A minibinder for ATP synthase subunit delta, edit by edit

We start with a helical minibinder of 93 residues, which lays its second helix across ATP synthase subunit delta from Actinomycetota and also touches it with the end of its third. Nothing here is measured at the bench: the structures are predicted, and every outcome is computed from them.

The target sequence is: MSVATPYATALYAAADEAGCLDAVDGGLAAVADAVRDTPALARALANPAVPREAKGRLIGELCAGADAMVARLLGVLLDHRRLDALSEIQGVFAERVRLAKGELAVELTTAVPIDDATAKTVESQLREATGLDVTMDRTVDPEILGGVVLRVRDRLVDASLRRRLDLLGRDLRSARIPTA

The starting design is: SISKEKVEKEIKEEIEKLEKAEKRLEKEEKEAEEEEKENGPLSERKKRRRLHNQAYLRVVRILKRALKKLLKALQNGEISPSEAYATLNELVN

The two are predicted to dock like this:
């Protein structure tokens, strides 16, 4: 089990109870991206020579435009020395929010490019197999075995949904989808 | 060798880069504010971009403030050019 999952689950429960899932999702994504993209900031927050009070003020300033739960999460991560997990926590949280809305993001990897008609067919099969609003990104990797790989973030996808996606992936590989 | 003048110039160049980024981000925030005022709530995609830009604007302001303090300390002789250069590299890398 990922270290990120307990934090994302706790944040999700709190934000859901408070009715602010979308606000927390947007704010957390923005803050996590800014920290990831600013190594000096990440280093300052990780530096034991920097007093905790100074780190707290920095977190407060960074998070000022976001829901208060975002600043509280960063404070907890600072105290637990887990700020290194911030990006992963944000990803797991966002996936949970998408799933609660009935949304699923998948990546279809093929050995050769596929045409739009084939991609639409796969997307329709995914929608039928999952009952979710599927968004699909296409990637070409000539080195994959079997010609087709269907990948979804697996940390929050339950066993039933995963089984249905696995079955579809097997069907796609055997259904003579053009691989050139 | 590290000269005071060279380090001052480098700090000022970094501040100038941040000031340009700040003006661009402030313009984008003002445009989002006016769009919302005139056209009602922003789309979800635009709301997310606005939050992202606001976070980056806060980062730019944090870094700019740190560099201005560094410049002042160097100009006042409170730190050596070597110390200032090391701190500059921590702030920009």
């Amino acid at each position: 089990m990922s270290v990120a999952t307990p934090y994302a689950t706790a944040l999700y429960a709190a934000a859901d109870e408070a009715g602010c899932l979308d606000a927390v999702d947007g704010g957390l994504a923005a803050v996590a991206d800014a920290v990831r993209d600013t190594p000096a900031l990440a280093r300052a927050l990780a530096n034991p020579a920097v007093p905790r009070e100074a780190k707290g003020r920095l977190i407060g300033e960074l998070c000022a435009g976001a829901d208060a739960m975002v600043a509280r999460l960063l404070g907890v991560l600072l105290d637990h020395r887990r700020l290194d997990a911030l990006s992963e926590i944000q990803g797991v949280f966002a996936e949970r929010v998408r799933l609660a809305k009935g949304e699923l993001a998948v990546e279809l990897t093929t050995a050769v490019p596929i045409d739009d008609a084939t991609a639409k067919t796969v997307e329709s099969q995914l929608r039928e197999a999952t009952g979710l609003d599927v968004t699909m990104d296409r990637t070409v990797d000539p080195e994959i075995l079997g010609g087709v790989v269907l990948r979804v973030r697996d940390r929050l996808v339950d066993a039933s949904l995963r089984r249905r996606l696995d079955l579809l992936g097997r069907d796609l590989r055997s259904a003579r989808i053009p691989t050139a | 060798s590290i000269s005071k003048e060279k380090v001052e110039k480098e700090i000022k160049e970094e501040i100038e880069k941040l000031e340009k980024a700040e003006k661009r981000l402030e313009k984008e925030e003002k445009e989002a504010e006016e769009e919302e005022k005139e056209n009602g709530p922003l789309s979800e995609r635009k709301k997310r971009r606005r939050l992202h830009n606001q976070a980056y604007l806060r980062v730019v302001r944090i870094l700019k403030r740190a560099l201005k303090k560094l410049l002042k300390a160097l100009q006042n002789g409170e730190i050596s050019p070597s110390e200032a250069y090391a701190t500059l590299n921590e702030l920009v890398n």

Let us walk along the binder's second helix. Arg48 forms a salt bridge with target Asp25, Leu51 rests on target Gly26, and Ala55 on target Ala30. His52 and Tyr56 hydrogen bond to target Asp33 and Asp37, respectively. Arg58 lies against target Leu62 and Ala64, Val59 against target Thr38, and Ile62 against target Leu58 and Glu61, while Arg65 pairs its charge with that glutamate. Near the end of the binder, Glu90 and Asn93 engage target Arg43. Each trial edits the best design so far, which we call the reference.

Trial 1 combines Glu8Ile and Leu51Arg, and the modelled interaction gets much weaker. Binder position 8, in the first helix, has no lasting contact to lose, whereas Leu51 covers target Gly26. The variant cannot be placed reliably on the target. A charge on a nonpolar patch is the likelier cause, but the edits are not tested apart. We keep the starting design.

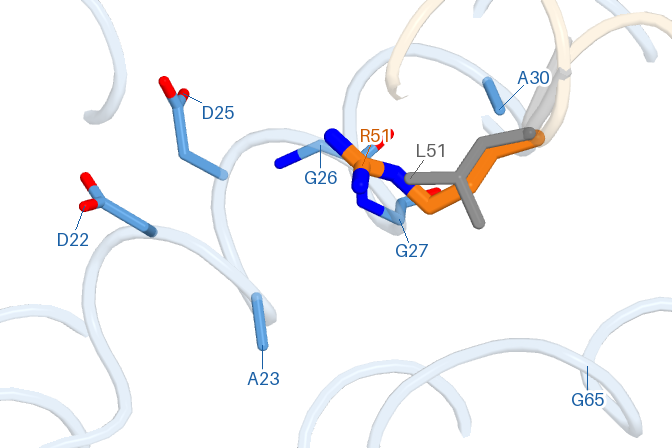
Leu51Arg is overlaid on the earlier pose near target Asp25, Gly26 and Gly27, with the old side chain gray, the new one orange and target residues blue. The close-ups each come from a single predicted structure, whose polar contacts are dashed; the description keeps to bonds found in a majority of the models.

Trial 2 is Ile2Val, and the modelled interaction is essentially unchanged. This residue sits in the binder's opening loop, and neither side chain stays in touch with the target, so trimming a carbon plausibly matters little. The edit is not kept.

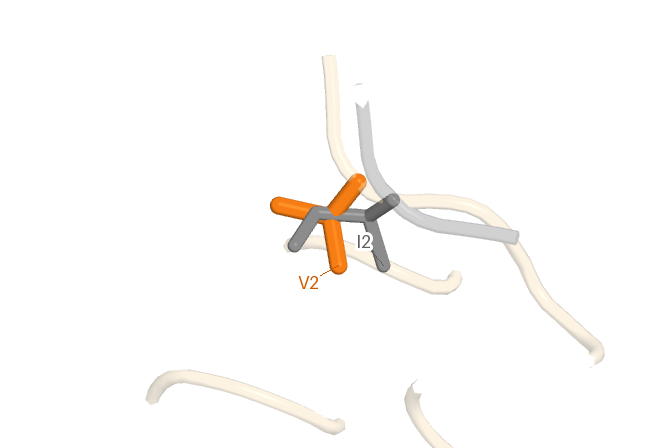
Ile2Val is shown, with no target residue near enough to draw.

Trial 3 makes Thr87Glu and Glu90Asp in the third helix, and the pair is predicted to stabilize the complex. Binder position 87 makes no persistent contact before or after. The shorter Asp90 keeps the backbone hydrogen bond with target Arg43 but gives up the salt bridge. Elsewhere, binder Arg48 is no longer close to target Lys101, which may ease repulsion between positive charges. The contacts do not clearly explain the gain, and neither edit can claim it alone. Both enter the reference.

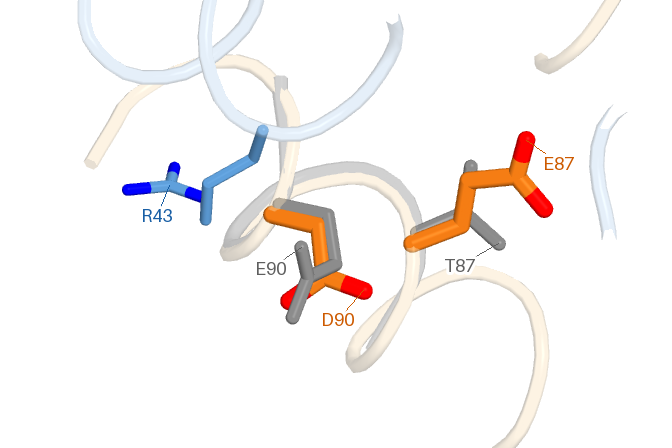
Glu90Asp and Thr87Glu are shown with target Arg43.

In trial 4, Arg48Leu and Ala55Asp make the modelled interaction far weaker. No dependable bound arrangement emerges. Leucine cannot replace the salt bridge from binder Arg48 to target Asp25, and aspartate brings a negative charge to the spot where Ala55 meets the methyl group of target Ala30. Either could be costly, and both are dropped.

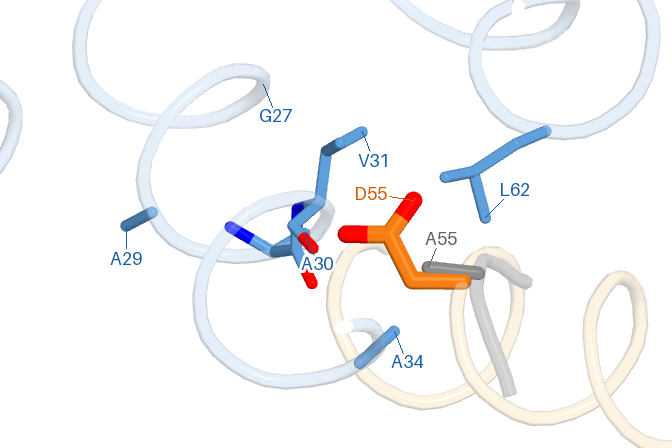
Ala55Asp is overlaid on the earlier pose beside target Ala30, Val31, Ala34 and Leu62.

Trial 5, Arg58Phe, is predicted to destabilize the complex severely. The binder's arginine lies along target Leu62 and Ala64, where a helix gives way to a loop. With phenylalanine, the binder's placement becomes uncertain. Perhaps a rigid, nonpolar ring cannot follow this surface as a flexible chain with a polar tip can. Arginine stays.

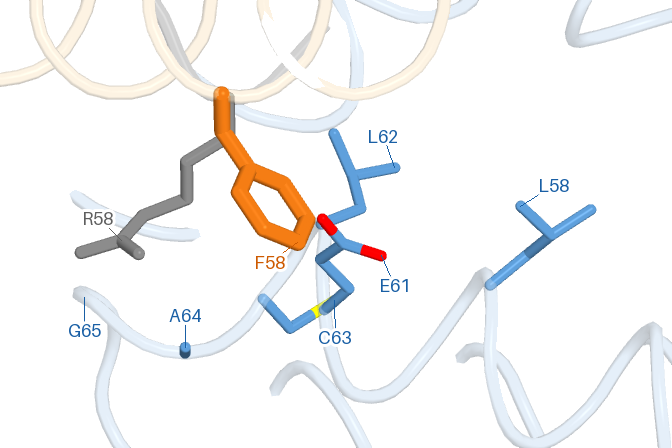
Arg58Phe is laid onto the earlier pose near target Glu61, Leu62, Cys63 and Ala64.

Trial 6 tests Ala55Asn alone, and the modelled interaction becomes much weaker. Alanine sits against target Ala30, while the asparagine variant has no trustworthy fit. Asparagine is neutral, so it does not take a charge to upset this position. The likely problem is burying an amide among nonpolar side chains that cannot replace its hydrogen bonds to water. The reference stands.

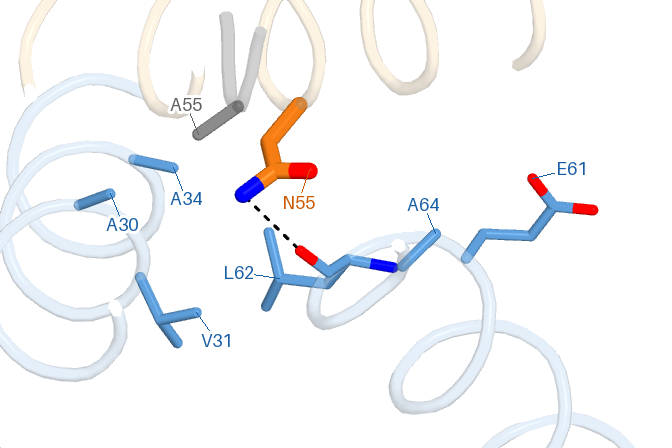
Ala55Asn is shown among target Ala30, Val31, Ala34 and Leu62.

Trial 7 pairs His52Tyr with Arg58Lys, and the prediction is a strongly destabilized complex. In the reference, binder His52 touches target Ala30 and hydrogen bonds to Asp33, a geometry the longer tyrosine may be unable to match. Lysine keeps the charge beside target Leu62 and Ala64 but lacks arginine's broad, flat tip. With no reliable structure for the variant, we cannot divide the blame, and neither edit is kept.

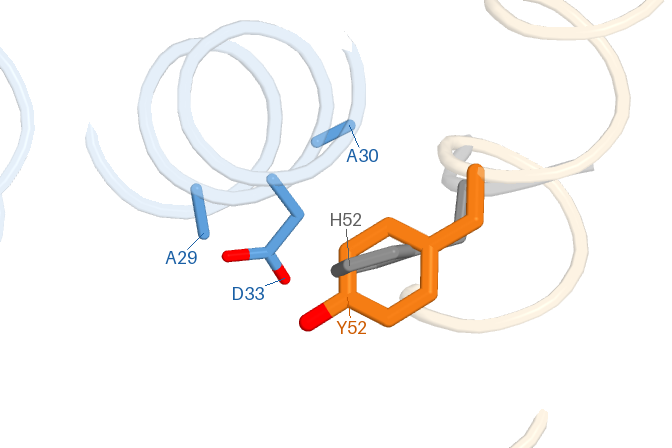
His52Tyr is superimposed on the earlier pose with target Ala29, Ala30 and Asp33.

With Arg58Ile, trial 8 makes the modelled interaction much weaker. Arginine's contacts with target Leu62 and Ala64 might suggest a home for a hydrophobic residue, yet the isoleucine variant finds no convincing position on the target. Taken with phenylalanine, this suggests that nonpolar neighbours alone do not make a hydrophobic pocket. We discard the edit.

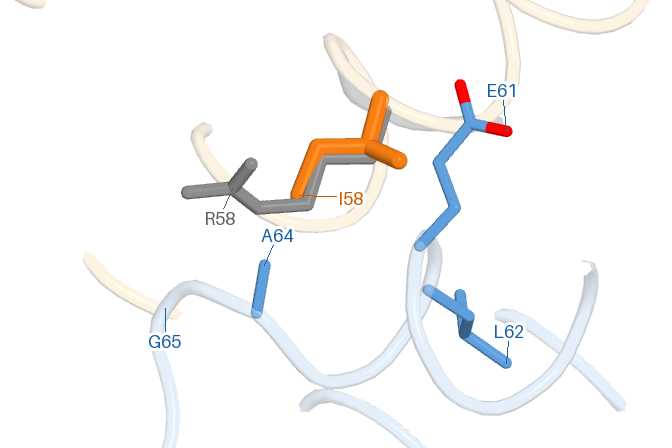
Arg58Ile is overlaid on the earlier pose beside target Glu61, Leu62, Ala64 and Gly65.

Trial 9, Asp90Tyr, is predicted to destabilize the complex by a wide margin. The backbone hydrogen bond with target Arg43 survives, and the new ring even leans on that arginine. However, the binder loses a negative charge near it, and binder Arg48 is again close to target Lys101. Less favorable electrostatics may outweigh the added packing, though the contacts hardly explain so large a loss. Aspartate remains.

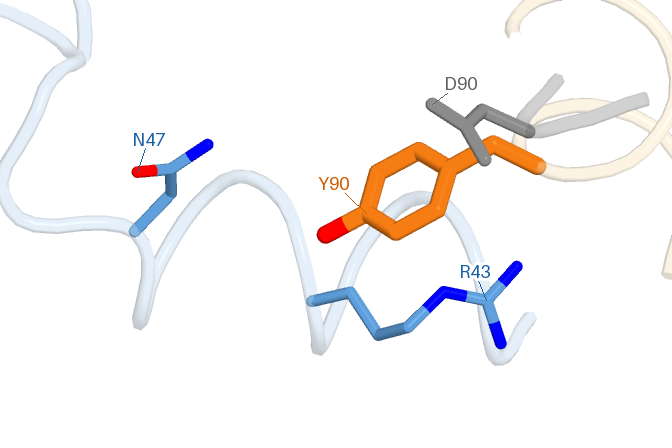
Asp90Tyr is shown with target Arg43 and Asn47.

Trial 10 is Ala55Ile, and the modelled interaction gets stronger. Where alanine reaches only target Ala30, isoleucine also reaches Val31 and Leu62, apparently filling a nonpolar hollow between target helices. Its neighbours adjust too: binder Tyr56 gains a hydrogen bond to the backbone of target Asp33, and binder Leu63 meets target Thr38. In exchange, binder His52 stops resting against Asp33, and binder Asn93 loses its hydrogen bond to Arg43. Ile55 joins the reference.

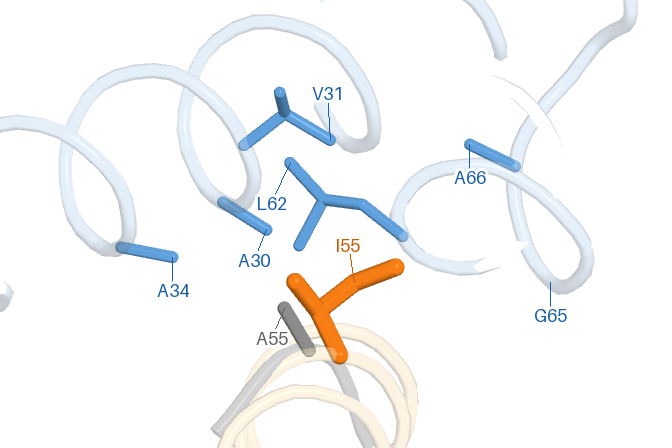
Ala55Ile is shown among target Ala30, Val31, Ala34 and Leu62.

Trial 11 brings Ile55Met and Arg65Phe, which are predicted to destabilize the complex greatly. How this variant would sit is unresolved. Methionine is nonpolar, but its longer, unbranched chain may fit target Ala30, Val31 and Leu62 less well, and phenylalanine cannot form the salt bridge with target Glu61. The pairing leaves methionine's own effect unknown. Both edits are set aside.

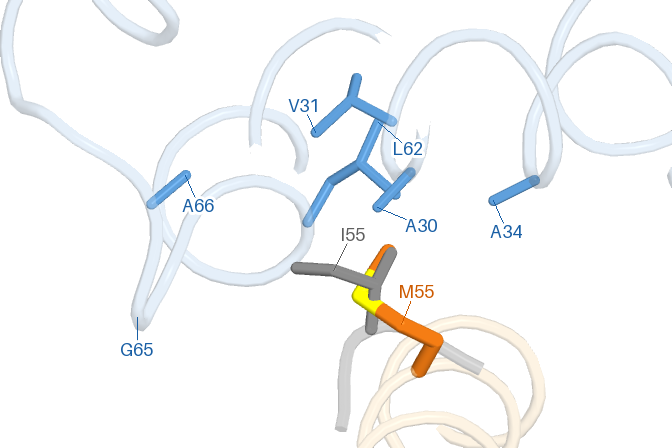
Ile55Met is shown beside target Ala30, Val31, Ala34 and Leu62.

In trial 12, Arg65Ser alone leaves the modelled interaction far weaker. The short, neutral serine loses the salt bridge to target Glu61 and makes no lasting contact in its place. At the other end of the interface, binder Arg48 also loses its packing against target Asp25. We can infer that the Arg65 charge pair helps seat the whole helix, and the reference retains it.

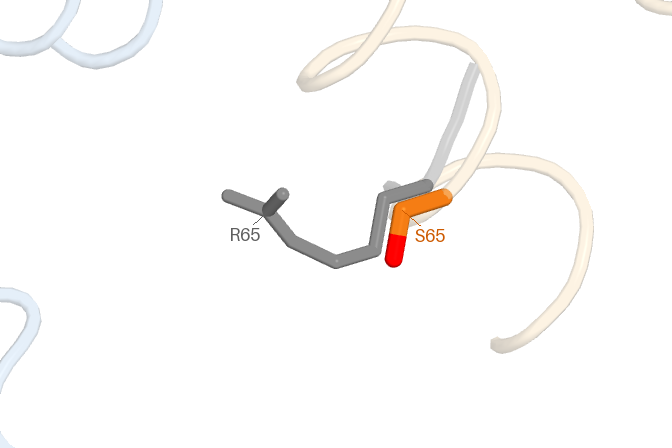
Arg65Ser is shown with the old binder laid onto the new pose and no target residue near enough to draw.

Trial 13 tries Arg58Trp, and the modelled interaction weakens sharply. In the current reference, this arginine touches just target Ala64. With tryptophan, no bound position can be assigned with confidence. The bulky ring probably crowds the target's loop, a reminder that a position with little contact can still be selective. The reference is unchanged.

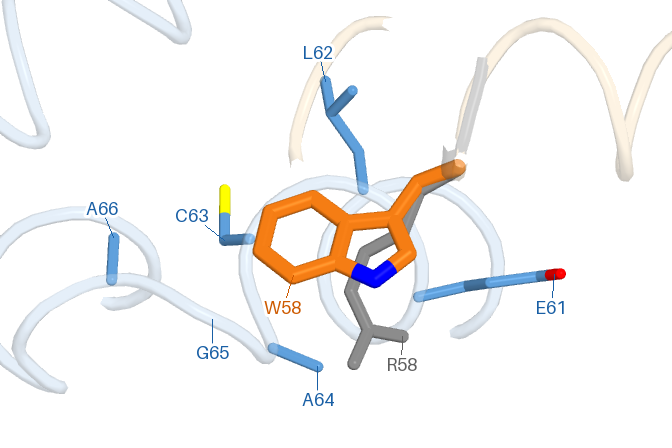
Arg58Trp is laid onto the earlier pose beside target Glu61 through Ala66.

Trial 14 combines Leu51Tyr and Ile55Val, and the modelled interaction gets weaker. At binder position 51, tyrosine keeps the contact with target Gly26 but trades Gly65 for Ala23. Valine still touches target Ala30 and Val31 but falls short of Leu62. A less well filled hollow is a reasonable explanation, although the tyrosine may also contribute. Neither edit goes forward.

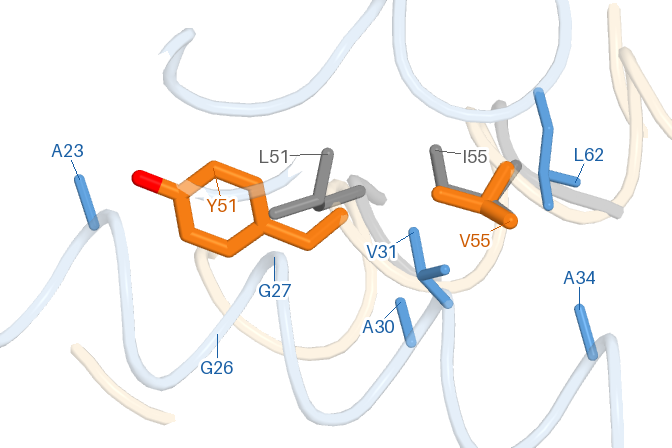
Ile55Val and Leu51Tyr are shown with target Ala23, Gly26, Ala30, Val31 and Leu62.

Trial 15, Arg58Asn, is predicted to stabilize the complex. Where arginine simply lies against target Ala64, asparagine hydrogen bonds to the backbone of target Glu61, Leu62 and Ala64 and nestles against Leu62. Binder Ile55 also gains contact with target Cys63. The end of a helix exposes backbone groups that lack their usual partners, and a short amide is well suited to cap them. That would also explain the results for phenylalanine, isoleucine and tryptophan, which offer bulk with little or no hydrogen bonding. Asn58 enters the reference.

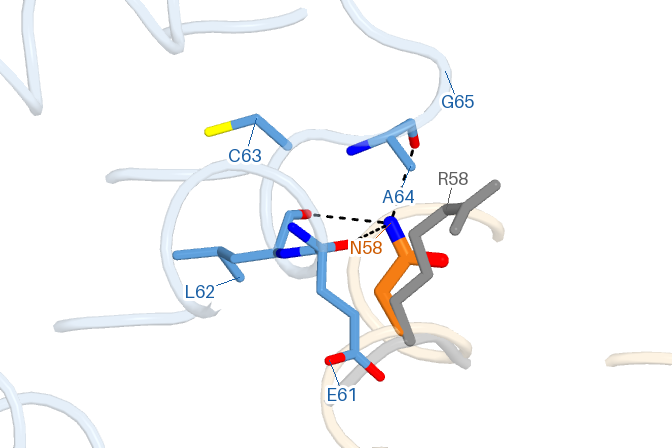
Arg58Asn is shown with target Glu61, Leu62, Cys63, Ala64 and Gly65.

Trial 16 makes Ile55Tyr and Arg65Tyr, and the modelled interaction gets much weaker. The variant has no well-defined placement. Tyrosine is probably too large for the space that binder Ile55 occupies against target Ala30, Val31 and Cys63. But the charge that pairs with target Glu61 is also gone, and the serine trial suggests that could be enough. Both edits are rejected.

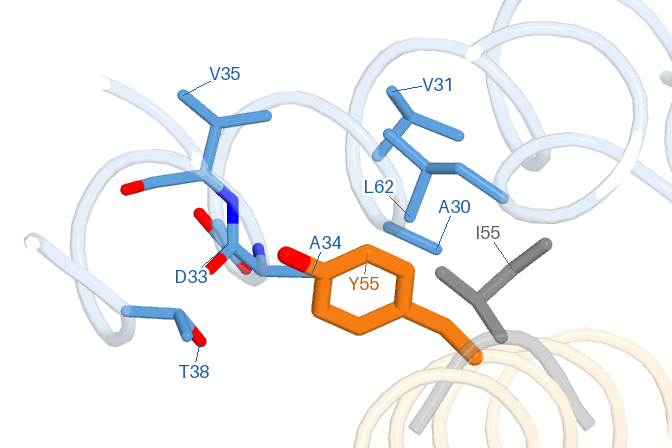
Ile55Tyr is overlaid on the earlier pose among target Ala30, Val31, Ala34 and Leu62.

The best design overall is the one from trial 15, carrying Ala55Ile, Arg58Asn, Thr87Glu and Glu90Asp. Its modelled interaction is much stronger than that of the starting design, and its interface is predicted with confidence.

Its sequence is: SISKEKVEKEIKEEIEKLEKAEKRLEKEEKEAEEEEKENGPLSERKKRRRLHNQIYLNVVRILKRALKKLLKALQNGEISPSEAYAELNDLVN

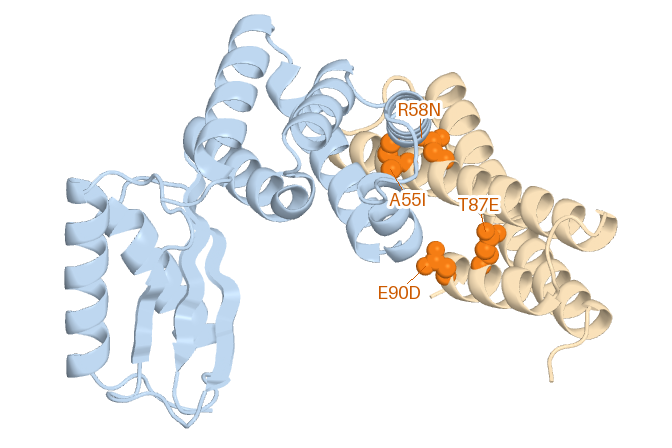
The final complex is shown with the target pale blue, the binder pale orange and the side chains that differ from the start as orange spheres.

So what does this target want? The predictions favor a binder helix with a nonpolar middle and a salt bridge at each end. At binder position 55, they favor isoleucine against target Ala30 and Val31, with Leu51, Val59, Ile62 and Leu63 extending the packing and Tyr56 hydrogen bonding to target Asp33 and Asp37. At position 58, they favor asparagine, a compact polar side chain that meets the target's exposed backbone. Binder Arg48 and Arg65 pair with target Asp25 and Glu61, though only Arg65 is tested alone. Near target Arg43, the favored design has Asp90, which arrives together with Glu87.

The predictions disfavor a polar side chain at binder position 55, aromatic or branched hydrophobic residues at 58, loss of the positive charge at 65, and tyrosine at 90. Paired edits also argue, less firmly, against replacing Leu51 with a charged or aromatic residue. In short, they favor a close nonpolar fit between the target's helices and a hydrogen-bonding partner where its helix ends.